The target is the sporulation protein Cse60, from Bacillota, possibly just one domain of it: MKIKIFKDFIGDGFDIVNLENEINNFIKNKKVIDIKQSVIYDNEIGQGFITMTVLYENTKKIDNDYKLL

The starting antibody Fv, numbered sequentially along each chain, is: VH: EVQLQQSGPELVKPGASVKMSCKASGYTFTDKITHWVKQKPGQGLEWIGYISARHDLIKYNEKFKGKATLTSDKSSSTAYMELSSLTSEDSAVYYCARGRTMDYWGQGTLVTVSA VL: DIVMTQSPATLSVTPGDRVSLSCRASQSVSNYLHWYRQKSHESPRLLIKYATTLESGIPSRFSGSGSGSDFTLSINSVEPEDVGVYYCQNSYLQPFTFGSGTKLEIK

Backbone model:
């Protein structure tokens, strides 16, 4: 099981669409186990901040086992 | 006083790489994002990307993916930009700028790519 | 990409004139629009943030108006030091594009 974390500032009306595209492009060749989301407000930057944690497995590996030939 | 001090001018050959710096002072570096902006001689401004040292977040203008690499060093309050595979189209002044509104700008780093 | 269109390209004026610089976005940018001035051989300087908010330290002769896709920078009495190129910038949607600029000159 592997993890990929995507992050962005939110509050610009179209940043979420860009984030969706990044995640979708990443997961299209992966077995997705779960996706977790958290949102905080970053007072110093003055913007909302989102993290998306994707739990996944890579596609099936090619084994050097002769039985698969 | 808020200041962004950029590294000096670079004269480089086509195909080489260059790494420039932007040292922040007068504020907490991790509280603000740092933008990079390109200006070719006699031309307008083009946004390259930004970096947030607090969140280790880097965003690029798609046009500069593969060309520019943004990094930072929290301990020295310095943002870096590396330009790779230089061509004459990369000859420009490169600015760093602070915050969502770019309220403070560095003095610029002139990059000249000469065969 | 959001295209920022500035007009006029060049504006020649006499000190004391009231001037208005236009910036139009190819789609709504709400109030995420900023104005900068760049003097010859200098870095850009922020003048107006979020369409209408005057940056600290900028003279009150500068003002910004508009929202959505149509924006105006006004200088109510131009001074010789106001010579330079004025840029508007979208900060609504990446890439954060700049307009092509309006050059302000003194006759």

Every structure and binding change here comes from computer prediction, and none is measured.

Should light-chain Q94K be considered a gain-of-binding mutation? Yes, it is predicted to gain binding. With Gln94 in CDR-L3, the antibody has no reliable pose. Lys94 forms a salt bridge with target Asp8, and packs against target Asn18 with a backbone hydrogen bond. A positive charge on this acidic surface plausibly anchors the complex. This candidate becomes the parent.

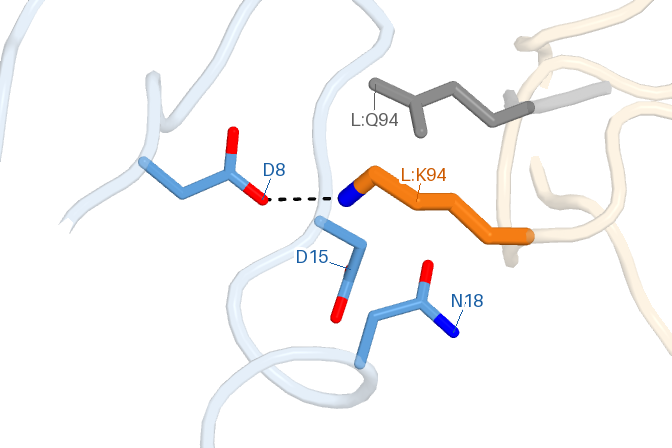
Light-chain Q94K, with the old side chain gray, the new one orange, and target Asp8, Asp15 and Asn18 blue. In every panel, a dashed line is a polar contact in that particular model; some don't hold up in repeat predictions, and the text doesn't count them.

Relative to the parent, would heavy-chain L57Y be expected to raise or lower binding? Lower it, and sharply. Leu57 in CDR-H2 rests against target Lys7, Asp8 and Phe9, whereas tyrosine leaves the model unable to place the antibody. The ring may fit this strand poorly, and leucine stays.

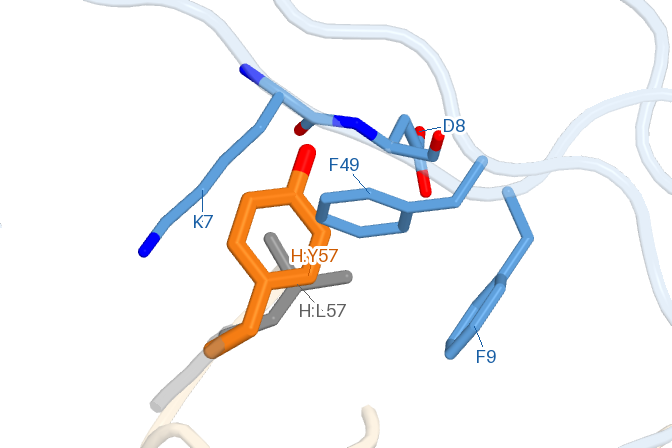
Heavy-chain L57Y overlaid on the parent's pose, beside target Lys7, Asp8, Phe9 and Phe49.

Will heavy-chain D31N let the binder engage the target more strongly? No, about as strongly, the model predicts. Asp31 in CDR-H1 lies against target Glu44 despite their like charges, while neutral asparagine only grazes target Glu44 and Ile45. The repulsion apparently costs little, and Asp31 remains.

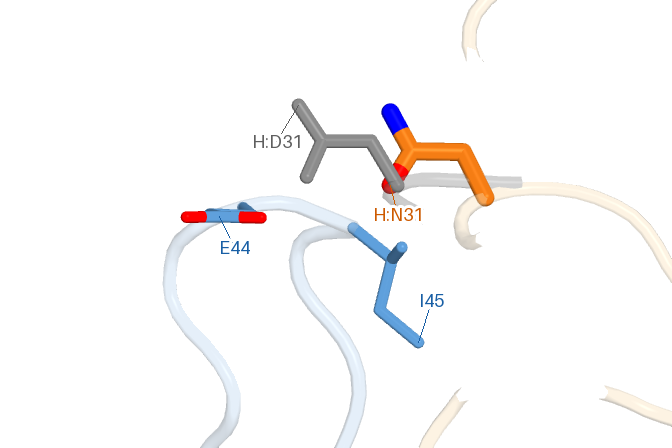
Heavy-chain D31N near target Glu44 and Ile45.

Does light-chain Y92A bring about stronger binding than the parent's? No, predicted binding roughly matches it. Tyr92 in CDR-L3 leans on target Asp15; alanine merely brushes target Gly13, Phe14 and Asp15, and heavy-chain Arg100 loses its packing on target Gln47. The ring seems dispensable, but the parent stands.

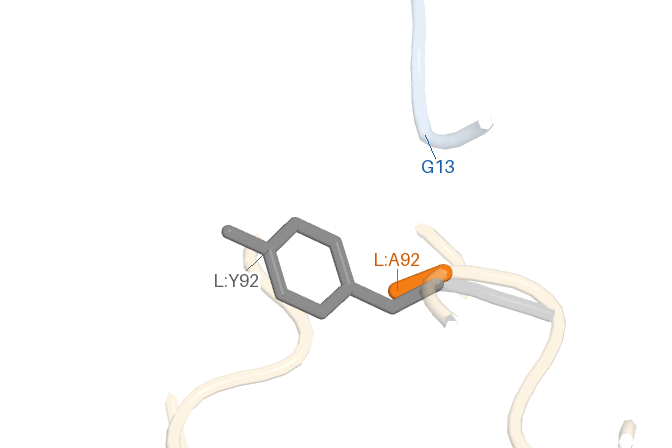
Light-chain Y92A near target Gly13, with the parent overlaid on the new pose.

Should heavy-chain L57E count as a gain-of-binding mutation? No, it suffers a large predicted loss. Leucine's contacts with target Lys7, Asp8 and Phe9 give way to an uncertain pose. A carboxylate probably sits badly beside an aspartate and an aromatic ring, so Leu57 is kept.

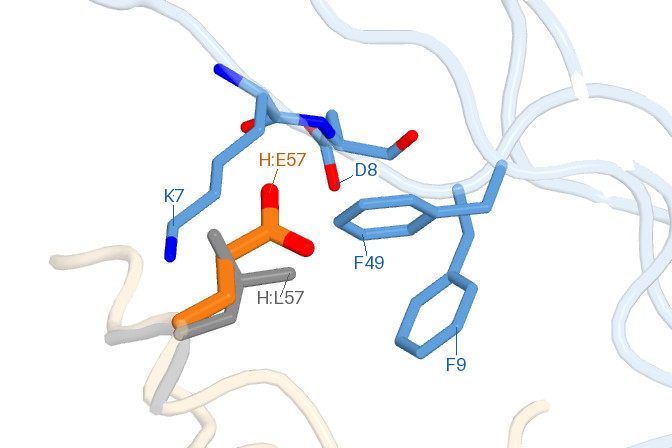
Heavy-chain L57E overlaid on the parent's pose, beside target Lys7, Asp8, Phe9 and Phe49.

Would heavy-chain I58K be expected to raise or lower binding? Neither; it would likely change little. Although position 58 belongs to CDR-H2, neither isoleucine nor lysine keeps a steady hold on the target there. The added charge has no target partner, and the parent is unchanged.

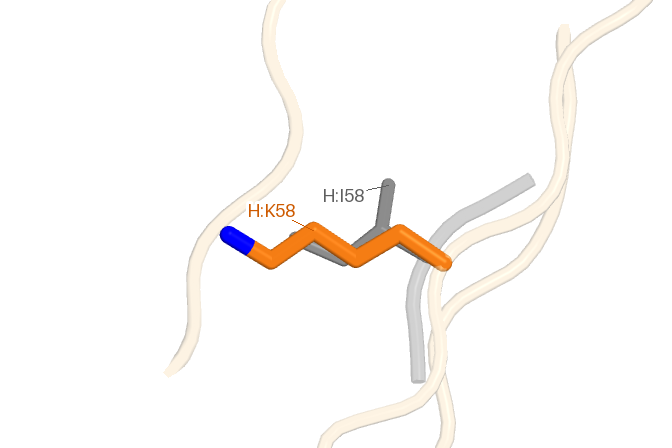
Heavy-chain I58K, with no target residue close enough to draw.

Will heavy-chain H55N make the binder engage more strongly? No, far less strongly in the prediction. His55 in CDR-H2 makes a backbone hydrogen bond with target Lys7, hydrogen-bonds to target Asp42 and packs against target Phe9 and Phe49. With asparagine, no dependable pose emerges. An amide can hydrogen-bond but presumably cannot replace the ring's packing, so His55 stays.

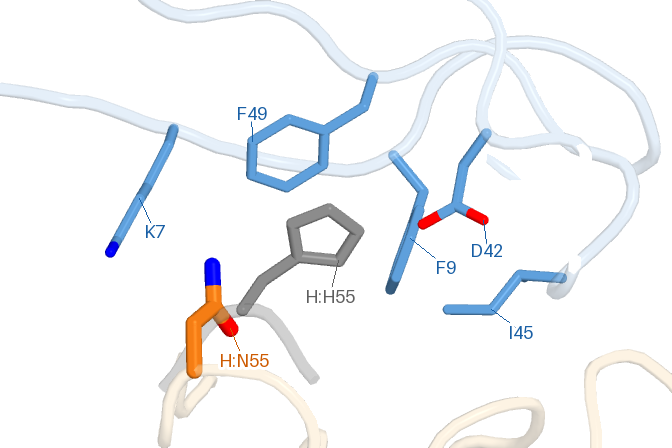
Heavy-chain H55N overlaid on the parent's pose, among target Lys7, Phe9, Asp42, Ile45 and Phe49.

Does light-chain Y92F bring about stronger binding? No, computed binding is about the same. Phenylalanine trades tyrosine's contact with target Asp15 for one with target Phe14, and heavy-chain Arg100 again slips off target Gln47. Like alanine, it suggests a tolerant position. Tyr92 is retained.

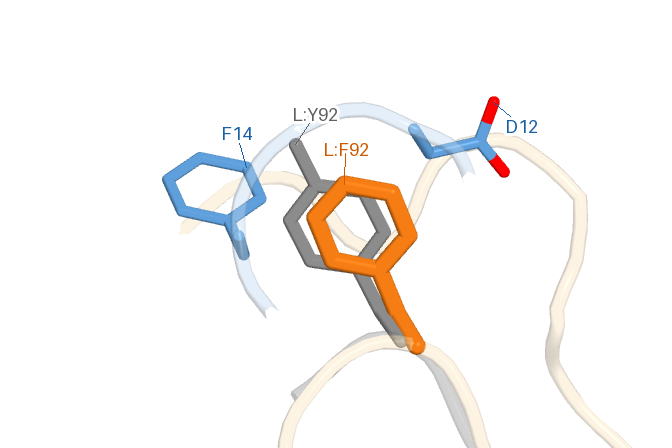
Light-chain Y92F near target Asp12 and Phe14, with the parent overlaid on the new pose.

Should heavy-chain S52G be considered a gain-of-binding mutation? No, the model predicts a heavy loss. Ser52 touches target Phe9, and with glycine the docking becomes uncertain. Removing the side chain may both leave a gap and loosen CDR-H2, so serine remains.

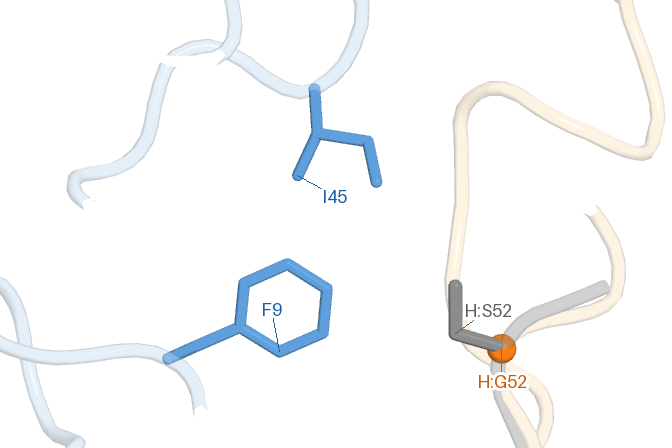
Heavy-chain S52G overlaid on the parent's pose, near target Phe9 and Ile45.

Would heavy-chain Y50H be expected to raise or lower binding? Raise it, and substantially. Tyr50 in CDR-H2 hydrogen-bonds to target Asp8 and contacts target Phe14; histidine packs against target Phe9 instead. Elsewhere in the heavy chain, Asp31 gains a backbone hydrogen bond with target Ile45, Leu57 reaches target Phe49, and Lys59 reaches target Phe9. Meanwhile, heavy-chain Arg54 leaves target Glu44, His55 leaves target Phe9, and Lys59 loses its salt bridge to target Glu22. The smaller ring may let the whole loop settle better. This candidate is the new parent.

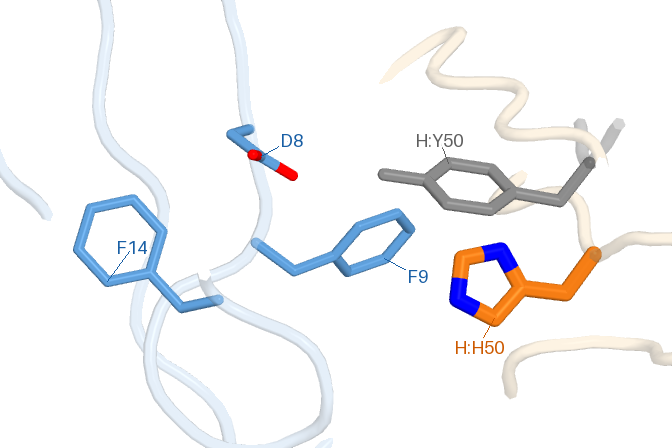
Heavy-chain Y50H beside target Asp8, Phe9 and Phe14.

Will heavy-chain K59R let the binder engage more strongly? No, less strongly, according to the model. Lys59 in CDR-H2 hydrogen-bonds to the backbone of target Lys7 and lies against target Asp8 and Phe9. Arginine keeps the Lys7 and Phe9 contacts and adds salt bridges to target Asp8 and Glu22, so the contacts do not explain the decline. Lysine stays.

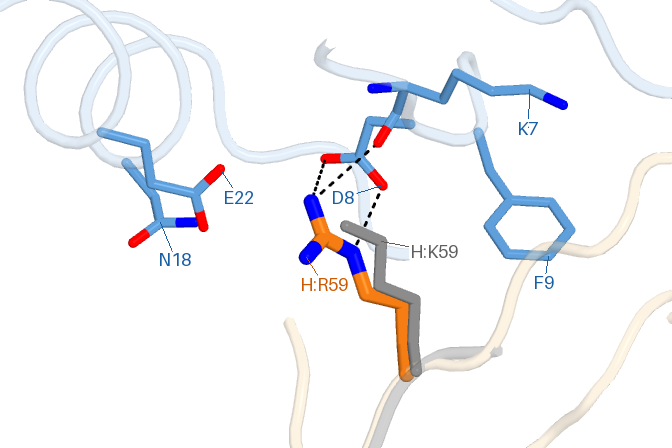
Heavy-chain K59R with target Lys7, Asp8, Phe9, Asn18 and Glu22.

Does heavy-chain L57W bring about stronger binding? No, predicted binding weakens greatly. Leu57 now nestles against target Lys7, Asp8, Phe9 and Phe49, and tryptophan yields no trustworthy pose. Taken with tyrosine and glutamate, this suggests a site suited to a compact, nonpolar side chain. Leucine is kept.

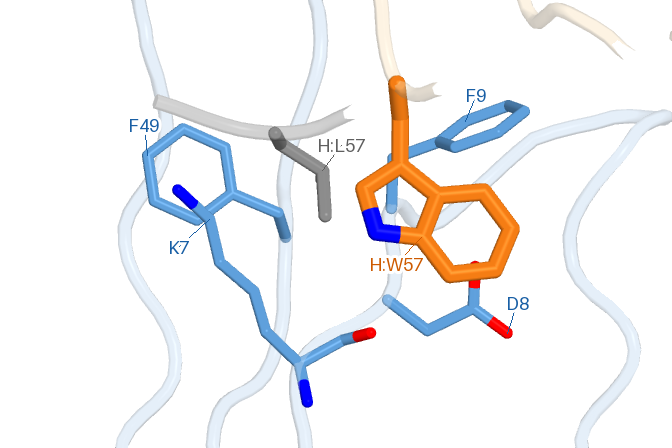
Heavy-chain L57W beside target Lys7, Asp8, Phe9 and Phe49.

Should light-chain Y32K count as a gain-of-binding mutation? Yes, it gains predicted binding. Tyr32 in CDR-L1 simply rests on target Asp12, whereas lysine forms a salt bridge with it and hydrogen-bonds to the backbone of target Gly11. Charge pairing likely suits this acidic loop better.

The heavy chain shifts too: Arg54 and His55 regain target Glu44 and Phe9 respectively, and Asp56 makes a backbone hydrogen bond with target Lys7. Heavy-chain Asp31, His50 and Leu57 lose their respective contacts with target Ile45, Phe9 and Phe49. This candidate becomes the parent.

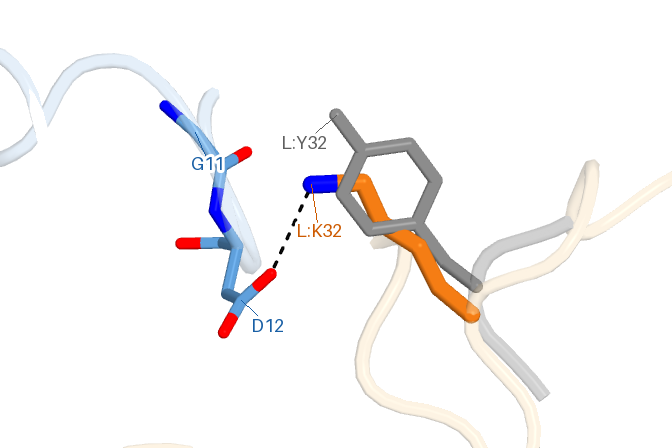
Light-chain Y32K beside target Gly11 and Asp12.

Would light-chain V29I be expected to raise or lower binding? Neither, most likely. Valine and isoleucine both lack lasting target contact at this CDR-L1 position. Light-chain Lys32 adds packing on target Asp12 without evident benefit, and Val29 remains.

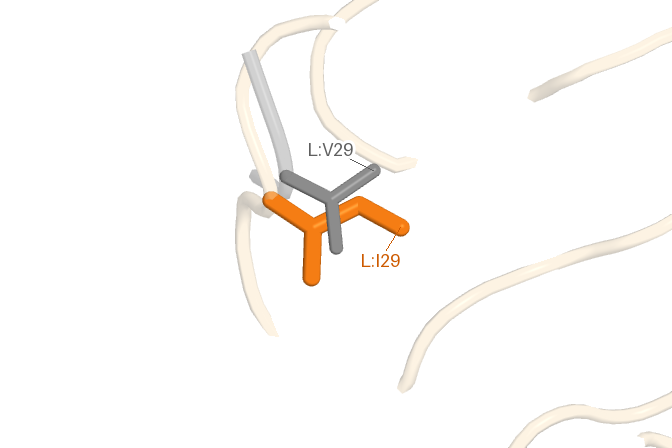
Light-chain V29I, with no target residue close enough to draw.

Will heavy-chain K32Y make the binder engage more strongly? No, it is predicted to engage much less strongly. This CDR-H1 lysine only skims target Glu44 and Ile45, and tyrosine makes no steady contact. Around target Asp12, light-chain Lys32 gains packing, but heavy-chain Arg100 loses its salt bridge and light-chain Ser91 its contact. The damage may therefore be indirect. The parent stands.

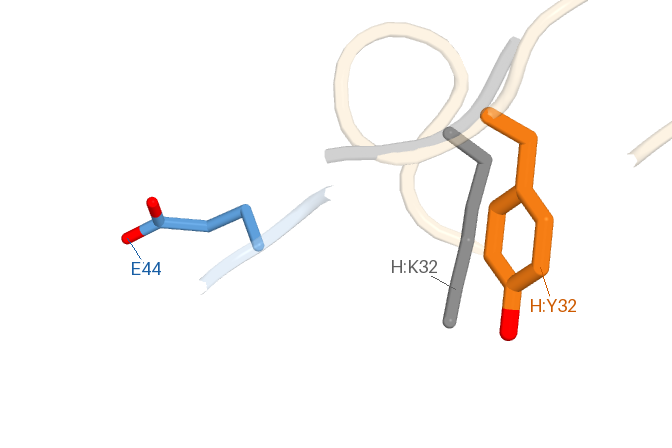
Heavy-chain K32Y near target Glu44.

Does light-chain F96K bring about stronger binding? No, modelled binding drops steeply. Phe96 in CDR-L3 lies against target Asp12 and Gly13, and lysine leaves the pose unresolved. Despite the nearby acid, this spot seems to need the ring's nonpolar surface, so Phe96 stays.

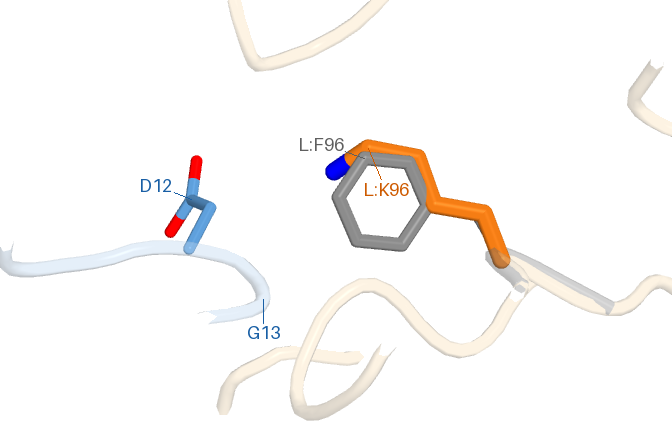
Light-chain F96K overlaid on the parent's pose, beside target Asp12 and Gly13.

Should heavy-chain D31K be considered a gain-of-binding mutation? No, it loses binding in the prediction. Like aspartate, lysine packs against target Glu44, but it forms no salt bridge. Heavy-chain Arg54 and light-chain Lys32 add packing on target Asp42 and Asp12 respectively, leaving the loss unexplained. As with asparagine, relieving the like-charge pairing brings no gain, and Asp31 is kept.

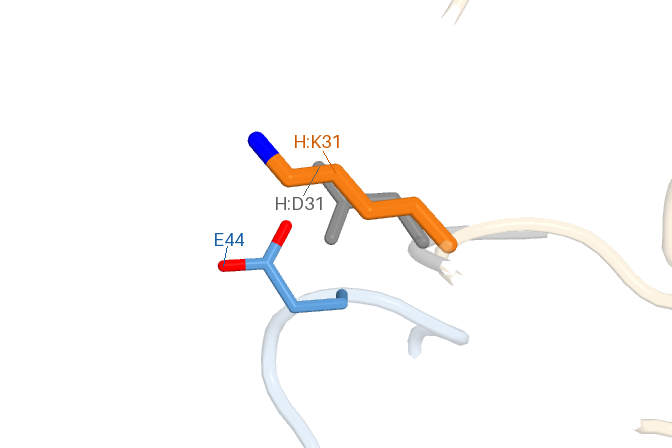
Heavy-chain D31K beside target Glu44.

The best design combines light-chain Q94K and Y32K with heavy-chain Y50H, and has a confident pose and far better predicted binding than the start: VH: EVQLQQSGPELVKPGASVKMSCKASGYTFTDKITHWVKQKPGQGLEWIGHISARHDLIKYNEKFKGKATLTSDKSSSTAYMELSSLTSEDSAVYYCARGRTMDYWGQGTLVTVSA VL: DIVMTQSPATLSVTPGDRVSLSCRASQSVSNKLHWYRQKSHESPRLLIKYATTLESGIPSRFSGSGSGSDFTLSINSVEPEDVGVYYCQNSYLKPFTFGSGTKLEIK

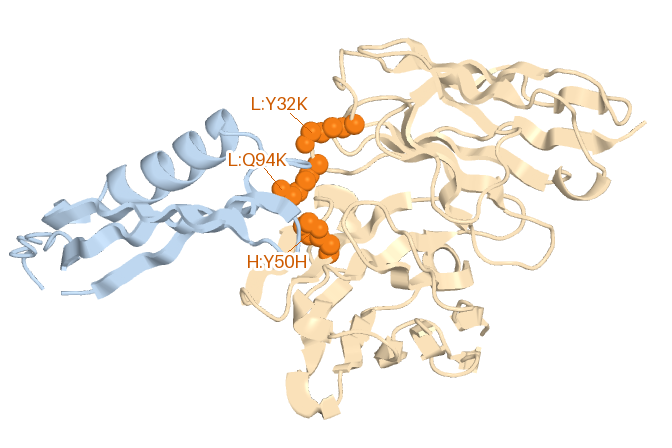
The final complex, with the target pale blue, the binder pale orange and the mutated side chains as orange spheres.

What, then, does this target want from a binder? The predictions favor positive charges that pair directly with its acids: light-chain Lys94 with target Asp8, light-chain Lys32 and heavy-chain Arg100 with target Asp12, and heavy-chain Arg54 with target Asp42. Around target Lys7 to Phe9, they favor a closely fitted heavy-chain CDR-H2, with histidines at 50 and 55, a small serine at 52, leucine at 57 and lysine at 59. Against target Asp12 and Gly13, they favor the aromatic ring of light-chain Phe96, while light-chain positions 29 and 92 and heavy-chain 58 tolerate the changes tried.

The predictions argue against large rings or an acid at heavy-chain 57, glycine at 52, asparagine at 55 and tyrosine at 32. They also discourage adding positive charge merely because an acid is near: lysine at heavy-chain 31 or light-chain 96 lowers predicted binding, as does arginine at heavy-chain 59, even with its extra salt bridges.